Substitutions in an antibody Fv directed at an Asp23/Gls24 family protein

A binder to this site must cover a patch of aliphatic side chains while finding partners for the carboxylates and exposed backbone beside it. The site lies on an Asp23/Gls24 family envelope stress response protein from a Chloroflexota bacterium. All structures and binding effects described here, however reasonable, are computed rather than measured.

Target sequence: MSEQLGTVTVAPDVIREIVRQTARAIPGVARMDTFQSPRVNRLLTARAATGIALDLDADLATIDLFIIAEPDAPMLSLGQTLQREIQRAVEDGLGMSVKQINVHIEDVADRFATTPE

Starting Fv: VH: DVQLQESGPSLVKPSQTLSLTCSVTGDLVSRQQWSWIRKFPGNRLEYMGYVRKSGSPNYNPSLKSRISITRDTSKNQYYLDLNSVTTEDTATYYCANLVAGYWGQGTLVTVSA VL: DIVLTQSPATLSVTPGNSVSLSCRASQSVILLLHWYQQKSHESPRLLIKYASTLNSGIPSRFSGSGSGTDFTLSINSVETEDFGMYFCQQLHLDPYTFGGGTKLEIK

Predicted starting complex, target first:
């Protein structure tokens, strides 16, 4: 394991917010798949609150996104666009390295209703 | 602590190449992204480009035909070459890590005949 | 290019009072916005990173807020060492750009 010199760490909540807003800006993403149970408290994992799970090793990030897609979104190209744009935002804007970005399309939005976030 | 130090000529003639060196201490050049920024008379700041952790550069499109940013990991330095300079390239040049907010002290480069 | 418009261009304040400086982006930069202070003959000093995170070693009287296109740097109880130039900078879209600055001066 090599020692880091002069590392600037980014708070996990900043990383999640940048990833979340990057994802929500991409056409085909209806919303993040968050857990909205009254049983959730402050001990809840960040995945449940944001739809994003991070595994950080120094400045190396593994990122799991959990999203709800729009109806008729082309799922493969949506996933690839999410991976490309999130990698760019994290590597270029945050100065981190990305090990892996996994996109989980958990559901498709209902044309008749919008699920509250 | 991370420190950046610019070095190079303070006077360059028109049509020549402006070459600057940034020496980095307190971090490895290979572990971060490193930028060149310049400040014109009148206090306007311009991002020029950076070199990524991978070693690949990214350039401001306005300079892309004239700029080269490279690094030498064995010397822990990175470099700016700006070709075909004119008097409009007169500025204070900074090396910087824009993500972490580390800046060198800046070096004034004057382009004149 | 994303244009960052800072207002006001000059802000005169009596020490002890609080101020807010504005930076507006021509399109969303999400949270990828830094605030710098630059005094005469010095290099820029990073105050706030990613819109709202106070940089190490910066006094807690500085704070940042905003997202998307509208950002604010606040200085609570301005001190005499706070006078100088303040710039915002975006890191969202290439090329990265800087605002034109706000000069904070003693009233």
């Amino acid at each position: 394991m090599s020692e880091q010199l002069g590392t600037v760490t980014v708070a996990p909540d900043v990383i999640r917010e940048i990833v979340r807003q990057t994802a929500r800006a991409i056409p085909g993403v209806a919303r993040m798949d968050t857990f909205q149970s009254p049983r959730v408290n402050r001990l809840l994992t960040a995945r449940a609150a944001t739809g994003i799970a991070l595994d950080l090793d120094a400045d190396l990030a593994t990122i799991d996104l959990f999203i709800i897609a729009e109806p008729d979104a082309p799922m493969l190209s949506l996933g690839q666009t999410l991976q490309r744009e999130i990698q760019r935002a994290v590597e270029d804007g945050l100065g981190m390295s990305v090990k892996q970005i996994n996109v989980h399309i958990e559901d498709v939005a209902d044309r008749f209703a919008t699920t509250p976030e | 602590d991370v420190q950046l130090q610019e070095s190079g000529p303070s006077l360059v003639k028109p049509s020549q190449t402006l070459s600057l060196t940034c020496s980095v201490t307190g971090d490895l050049v290979s572990r971060q992204q490193w930028s060149w920024i310049r400040k014109f008379p009148g206090n306007r700041l311009e991002y020029m480009g950076y070199v990524r952790k991978s070693g690949s550069p990214n350039y401001n499109p306005s300079l892309k035909s004239r700029i080269s940013i490279t690094r030498d990991t064995s010397k822990n330095q990175y470099y700016l070459d700006l070709n075909s300079v004119t008097t409009e390239d007169t500025a204070t040049y900074y090396c910087a890590n824009l993500v972490a907010g580390y800046w060198g002290q800046g070096t004034l480069v004057t382009v004149s005949a | 290019d994303i244009v960052l418009t800072q207002s006001p261009a000059t802000l005169s304040v009596t020490p002890g009072n609080s101020v807010s400086l504005s930076c507006r982006a021509s399109q969303s930069v999400i949270l990828l916005l830094h605030w710098y202070q630059q005094k005469s003959h010095e290099s820029p000093r990073l105050l706030i990173k990613y819109a709202s995170t106070l940089n190490s070693g910066i006094p807690s009287r500085f704070s940042g807020s905003g997202s998307g296109t509208d950002f604010t740097l606040s200085i609570n109880s301005v001190e005499t060492e706070d006078f100088g130039m303040y710039f915002c900078q975006q890191l969202h879209l290439d090329p990265y750009t800087f605002g034109g600055g706000t000069k904070l001066e003693i009233k």

Numbering is sequential along each chain. Binder residues are marked HC (heavy chain) or LC (light chain), and unmarked residues belong to the target. Initially, the LC loops lie against the helix bearing Ile18 and the helix end at Gly93 and Leu94, while HC Gln33, HC Tyr50 and HC Arg52 surround Asp92. Each mutant is made from and compared with the reference, the best design so far.

(1) HC Tyr102→His/LC Ile30→Leu/LC Lys49→Tyr alters CDR-H3, CDR-L1 and the framework. LC Ile30 rests against Ile18, Gln21 and Thr22, while HC Tyr102 grazes Gly6 and LC Lys49 grazes Thr9. Computed binding goes down. HC His102 hydrogen-bonds to the Gly6 backbone and LC Tyr49 meets Val8, but LC Leu30 loses Thr22, so poorer packing on the helix may outweigh these gains.

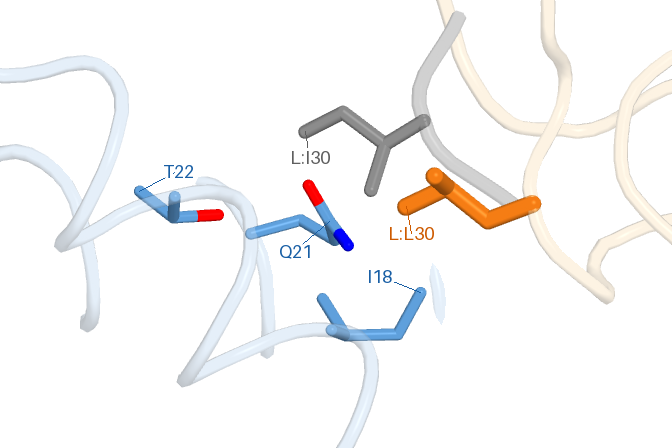
LC Ile30→Leu beside Ile18, Gln21 and Thr22, with the old side chain gray, the new one orange and target residues blue. These views use one predicted model apiece and draw its polar contacts as dashes; the description keeps to bonds found in a majority of the models.

(2) HC Gln32→Lys/HC Ala100→Gly replaces a CDR-H1 residue that brushes Gly6 and Thr7 and a CDR-H3 residue that contacts Val8. Predicted binding is weaker. The complex is not reliably placed, so contacts cannot show whether the added charge or the missing methyl group is responsible.

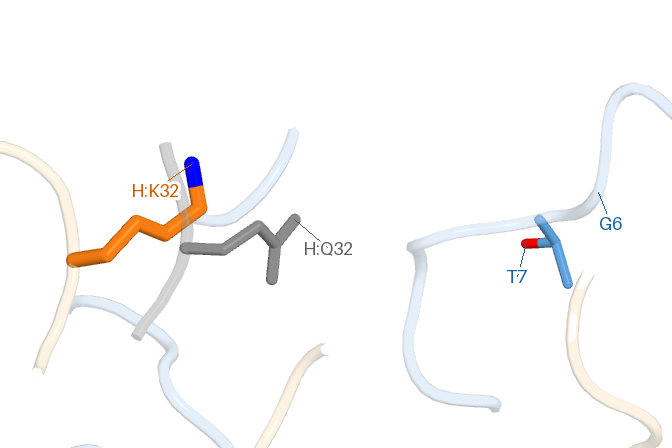
HC Gln32→Lys with Gly6 and Thr7.

(3) In HC Arg31→His/LC Leu31→Val/LC Leu91→Ser, the main contact at stake is that of LC Leu31, in CDR-L1, with Glu17 and Ile18. HC Arg31 only skims Gln4 and Asp59, as LC Leu91 does Gly93. Predicted affinity decreases sharply, and no dependable binding mode emerges. Valine may be too short to reach the helix, although its effect is not isolated.

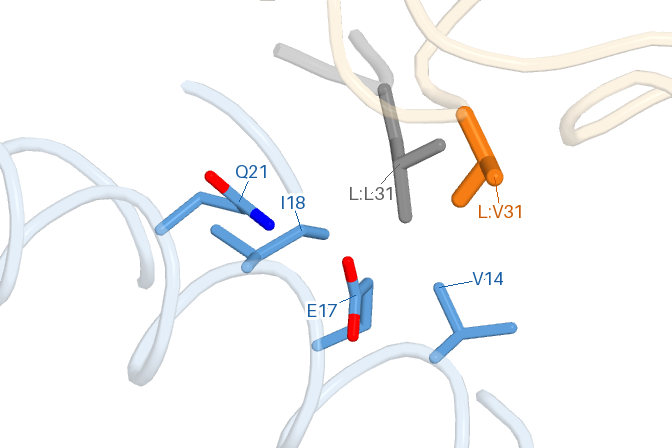
LC Leu31→Val with Val14, Glu17, Ile18 and Gln21.

(4) HC Arg31→Ser/LC Ile30→Tyr shortens the CDR-H1 residue near Gln4 and Asp59 and enlarges the one lying on Ile18, Gln21 and Thr22. Computed binding goes down steeply. The geometry is uncertain, but an aromatic ring could crowd the helix face.

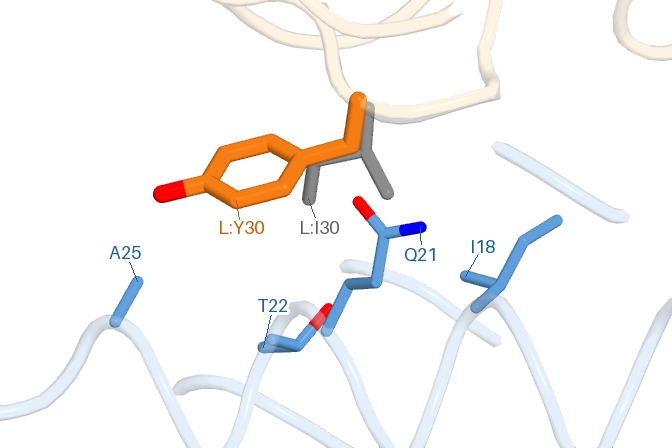
LC Ile30→Tyr, laid onto the earlier design's pose, with Ile18, Gln21, Thr22 and Ala25.

(5) HC Ala100→Gly alone removes the methyl group that touches Val8. Predicted affinity is essentially unchanged, and the reference is retained. Glycine makes no lasting contact, which suggests that this packing is dispensable and that the loss in mutant 2 involves HC Lys32, alone or with the glycine.

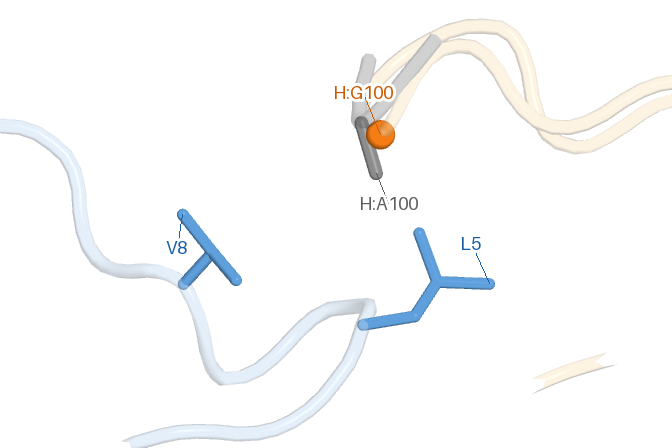
HC Ala100→Gly with Leu5 and Val8.

(6) LC Ile30→Leu/LC Tyr50→Met/LC Tyr96→Ser changes every LC CDR. LC Ile30 sits on the Ile18 helix, LC Tyr50 covers Val14 and Leu94 and hydrogen-bonds to the Gly93 backbone, and LC Tyr96 bonds to the Asp92 backbone. Predicted binding is much weaker, with no well-defined complex. Removing both tyrosines plausibly loosens the hold on the helix end.

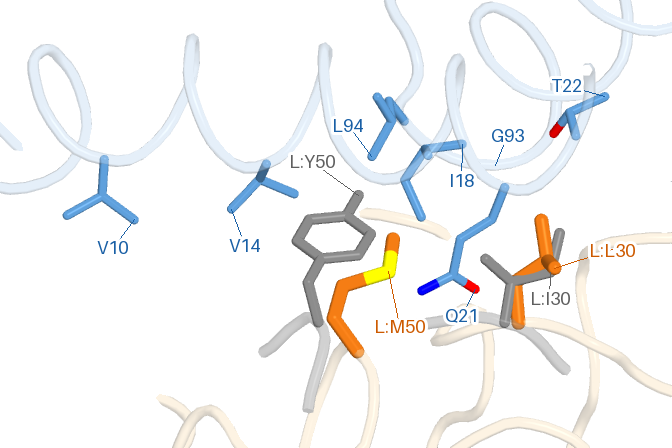
LC Tyr50→Met/LC Ile30→Leu with Val10, Val14, Ile18, Gln21, Thr22, Gly93 and Leu94.

(7) HC Gln32→Lys/LC Leu32→Phe revisits the position bordering Gly6 and Thr7 and replaces a CDR-L1 leucine that contacts Ile18 and Gly93. Computed binding goes up markedly, and this mutant becomes the reference. LC Phe32 keeps both contacts and adds Ala89, while LC Tyr50 and LC Leu91 settle against Gly93. Meanwhile, HC Lys53 loses its bonds to Asp59 and Gly95, and HC Val99 leaves Leu94. Because HC Lys32 has no stable partner, the likelier cause is the ring filling space between the helices, though neither substitution is tested alone.

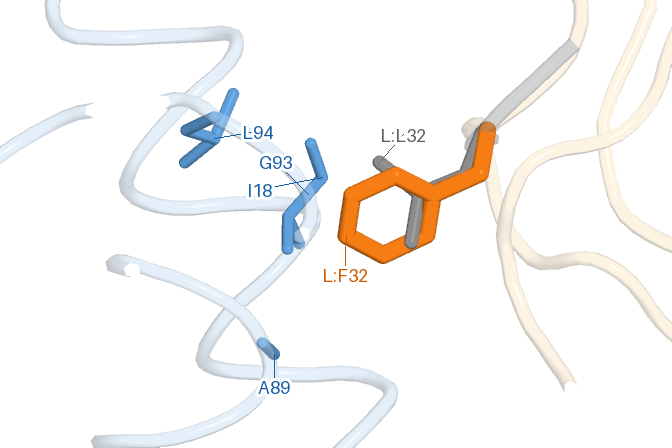
LC Leu32→Phe with Ile18, Ala89, Gly93 and Leu94.

(8) LC Leu31→Ile exchanges the side chain on Glu17 and Ile18 for its isomer. Predicted affinity decreases greatly, and the Fv has no reliable orientation. Since size and hydrophobicity hardly change, shape probably matters: isoleucine, like the valine in mutant 3, branches at the β-carbon, close to the loop backbone.

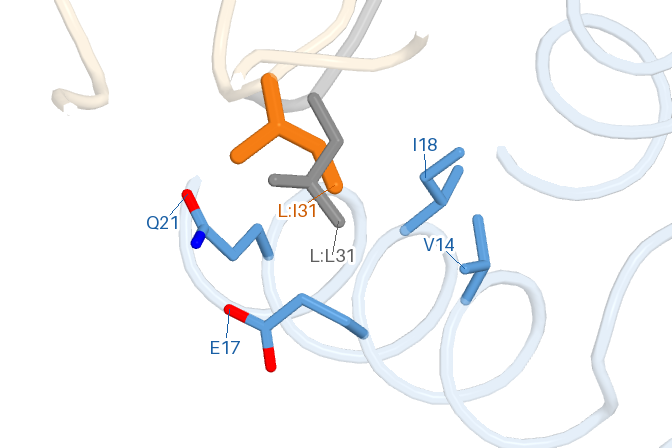
LC Leu31→Ile with Val14, Glu17, Ile18 and Gln21.

(9) LC Leu91→Asn puts an amide in place of the CDR-L3 leucine lying against Gly93. Predicted binding is stronger, and the substitution is carried forward. The asparagine hydrogen-bonds to the Gly93 backbone. Glycine leaves its peptide groups accessible, so a polar partner likely suits it better than a hydrocarbon of similar size.

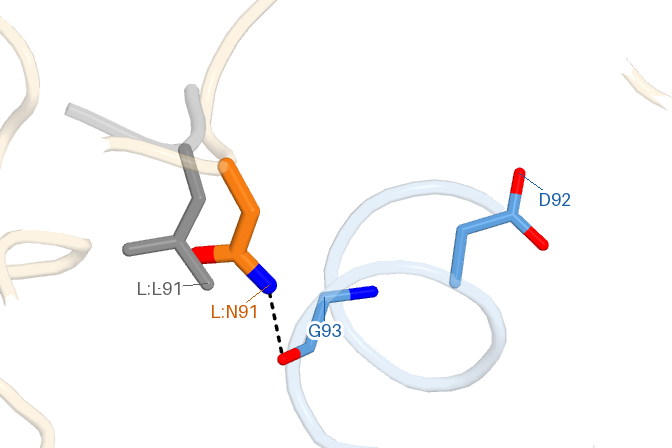
LC Leu91→Asn with Asp92 and Gly93.

(10) HC Tyr50→Asp/LC Leu54→Arg/LC Tyr96→Asp introduces three charges. HC Tyr50, in CDR-H2, leans on Asp92 and hydrogen-bonds to it, LC Tyr96 now only brushes it, and LC Leu54, in CDR-L2, has no regular partner. Computed binding goes down by a wide margin. None of the new residues engages the target, the Fv shifts, and HC Gln33 loses its bond to the Asp92 backbone. The added carboxylates probably repel Asp92.

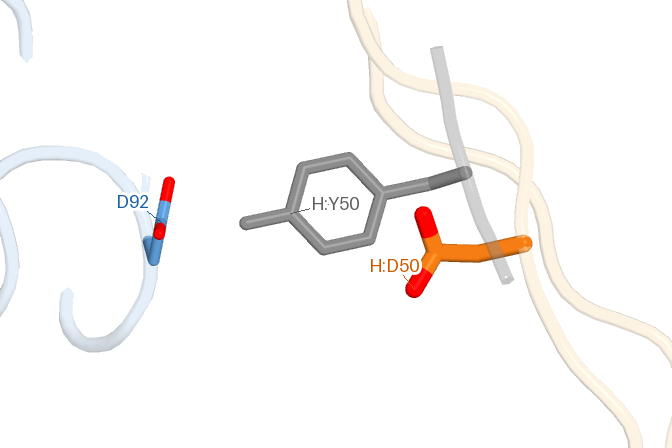
HC Tyr50→Asp with Asp92.

(11) LC Ile30→Thr places a smaller, polar residue where isoleucine now contacts Ile18 and Gln21. Predicted affinity decreases. Threonine keeps Gln21 but loses Ile18, which LC Tyr50 now reaches. Both side chains are β-branched, so the missing hydrocarbon is the likely cost.

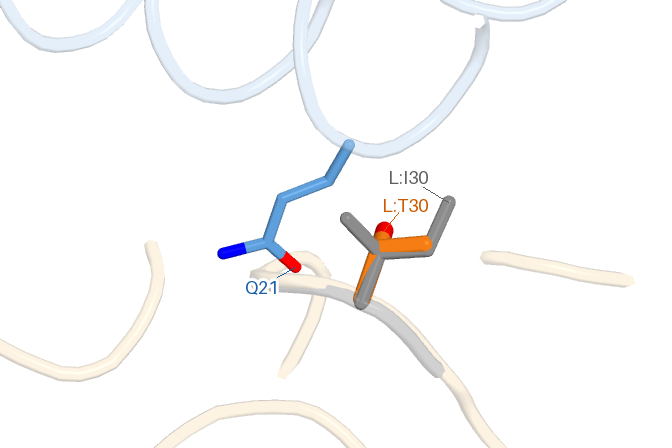
LC Ile30→Thr beside Gln21, with the old binder laid onto the new pose.

(12) LC Tyr50→Gln/LC Leu54→Arg/LC His92→Gln replaces the ring that covers Val10, Gly93 and Leu94 and bonds to the Gly93 backbone. LC Leu54 is unengaged, and LC His92 bonds to Arg88 through its own backbone. The result is weaker predicted binding. The Arg88 bond survives, but LC Gln50 contacts only Val14 and Leu94. Losing the grip on Gly93 may outweigh new contacts from HC Lys32 to Gly6 and from LC Phe32 to Leu94.

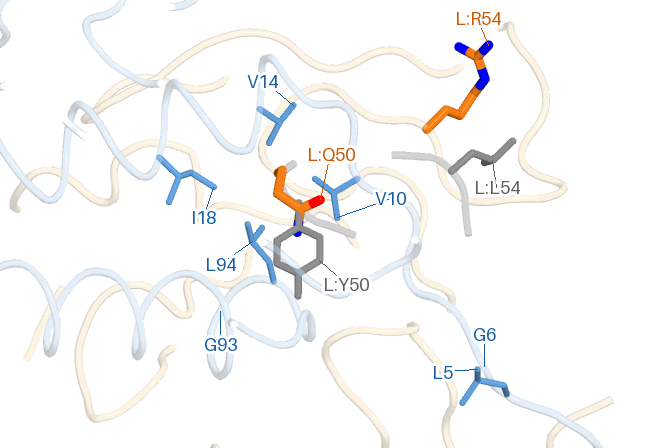
LC Tyr50→Gln/LC Leu54→Arg with Leu5, Gly6, Val10, Val14, Ile18, Gly93 and Leu94.

(13) LC Leu93→Val trims a CDR-L3 residue that just reaches Arg88. Computed binding stays about level, and the leucine is kept. Valine makes no persistent contact, so the original touch probably contributes little.

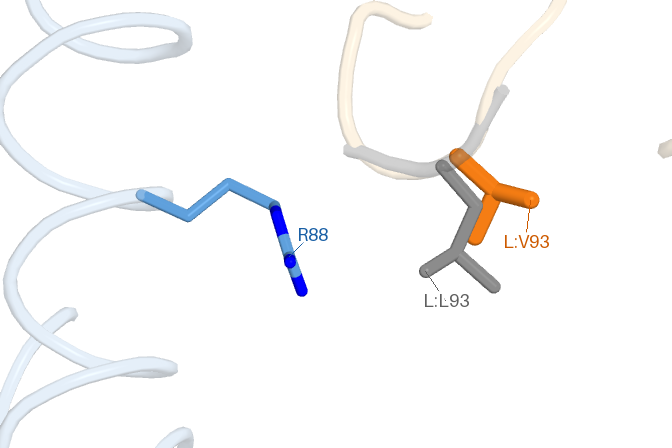
LC Leu93→Val with Arg88.

(14) HC Gln33→Ser/LC Tyr50→Phe/LC Leu54→Gly alters the residues bonded to the backbones of Asp92 and Gly93, respectively, along with the unengaged CDR-L2 leucine. Predicted affinity decreases, and the Fv moves on the target. LC Phe50 covers Val10, Val14, Gly93 and Leu94 but lacks the bonding hydroxyl, and HC Ser33 finds no stable partner. Packing apparently cannot replace these hydrogen bonds, though the individual effects are unresolved.

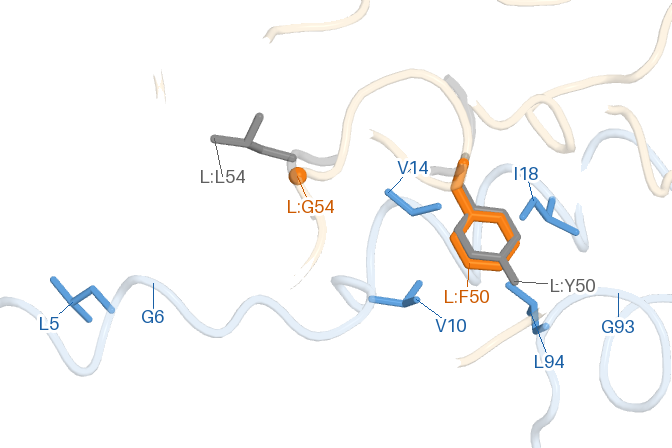
LC Tyr50→Phe/LC Leu54→Gly with Leu5, Gly6, Val10, Val14, Ile18, Gly93 and Leu94.

(15) LC Ile30→Tyr/LC Thr53→Ile enlarges the residue on Ile18 and Gln21 and a CDR-L2 residue that skims Thr9 and Val14. Predicted binding is far weaker, leaving no trustworthy arrangement to inspect. Mutant 4 shares both the tyrosine and the outcome, which points to excess bulk at LC position 30 without proving it.

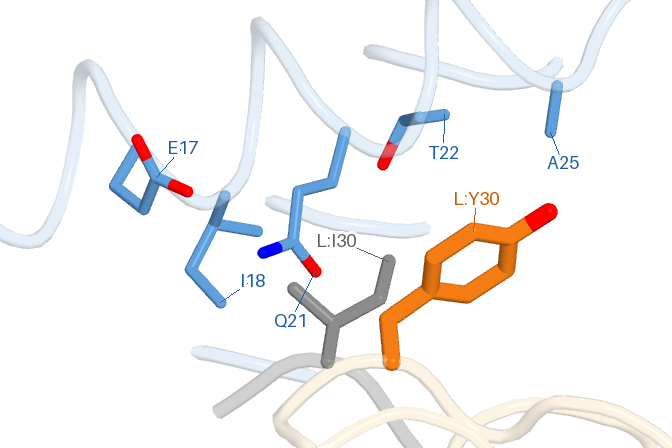
LC Ile30→Tyr with Glu17, Ile18, Gln21, Thr22 and Ala25.

(16) HC Ser54→Asp/HC Ala100→Thr/LC Asp94→Ser changes residues in CDR-H2, CDR-H3 and CDR-L3, none of which consistently touches the target in the reference. Predicted affinity increases, and all three substitutions are adopted. The new residues are equally unengaged, so contacts do not explain the gain.

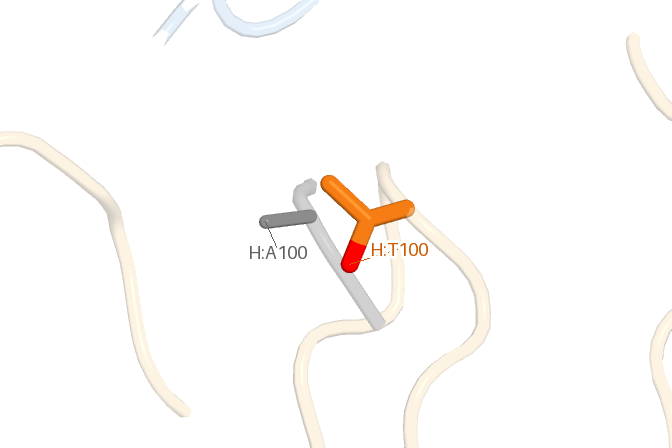
HC Ala100→Thr, with no target residue near enough to be drawn.

(17) LC Asn91→Leu/LC Ser94→Pro restores leucine at the position bonded to the Gly93 backbone and puts proline at a noncontacting position in the same loop. Computed binding goes down. LC Leu91 lies against Gly93 without the hydrogen bond, a likely cost given mutant 9, although the proline may also contribute.

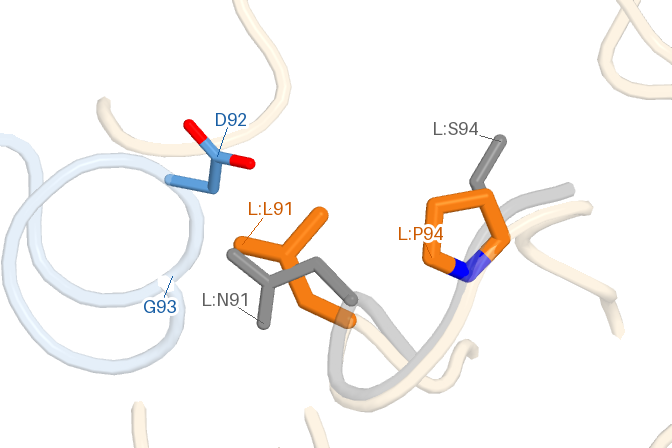
LC Asn91→Leu/LC Ser94→Pro with Asp92 and Gly93.

The best design is mutant 16, whose predicted binding is far stronger than that of the starting Fv and whose interface is modelled with confidence. It carries HC Gln32→Lys/HC Ser54→Asp/HC Ala100→Thr and LC Leu32→Phe/LC Leu91→Asn/LC Asp94→Ser.

Final Fv: VH: DVQLQESGPSLVKPSQTLSLTCSVTGDLVSRKQWSWIRKFPGNRLEYMGYVRKDGSPNYNPSLKSRISITRDTSKNQYYLDLNSVTTEDTATYYCANLVTGYWGQGTLVTVSA VL: DIVLTQSPATLSVTPGNSVSLSCRASQSVILFLHWYQQKSHESPRLLIKYASTLNSGIPSRFSGSGSGTDFTLSINSVETEDFGMYFCQQNHLSPYTFGGGTKLEIK

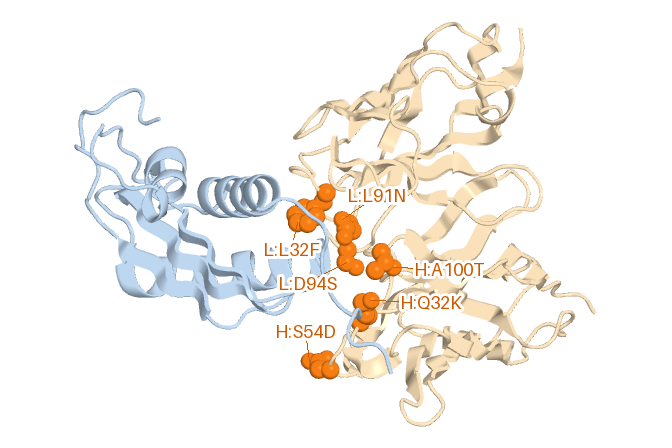
The whole final complex, with the target pale blue, the binder pale orange and the side chains that differ from the start as orange spheres.

The predictions favor a binder that combines closely fitted hydrophobic residues on the Ile18 helix with hydrogen bonds to the helix end at Asp92 and Gly93. CDR-L1 supplies the fit through LC Ile30, LC Leu31 and an aromatic LC Phe32 spanning Ile18, Ala89 and Gly93. LC Tyr50 and LC Asn91 bond to the Gly93 backbone, and the tyrosine ring also covers Val10 and Leu94. Asp92 takes an amide, a hydroxyl and a positive charge from HC Gln33, HC Tyr50 and HC Arg52. In the final model, HC Lys53 again pairs with Asp59 and HC Val99 covers Leu94 and Gly95, though these two, like HC Arg52, are never varied.

The predictions disfavor β-branching at LC position 31, a small polar residue at LC position 30 and leucine in place of LC Asn91. Combined substitutions also argue against a bulky ring at LC position 30, acids facing Asp92 and removal of the side chains that bond to the target backbone. Peripheral sites such as HC position 100 and LC position 93 appear more tolerant.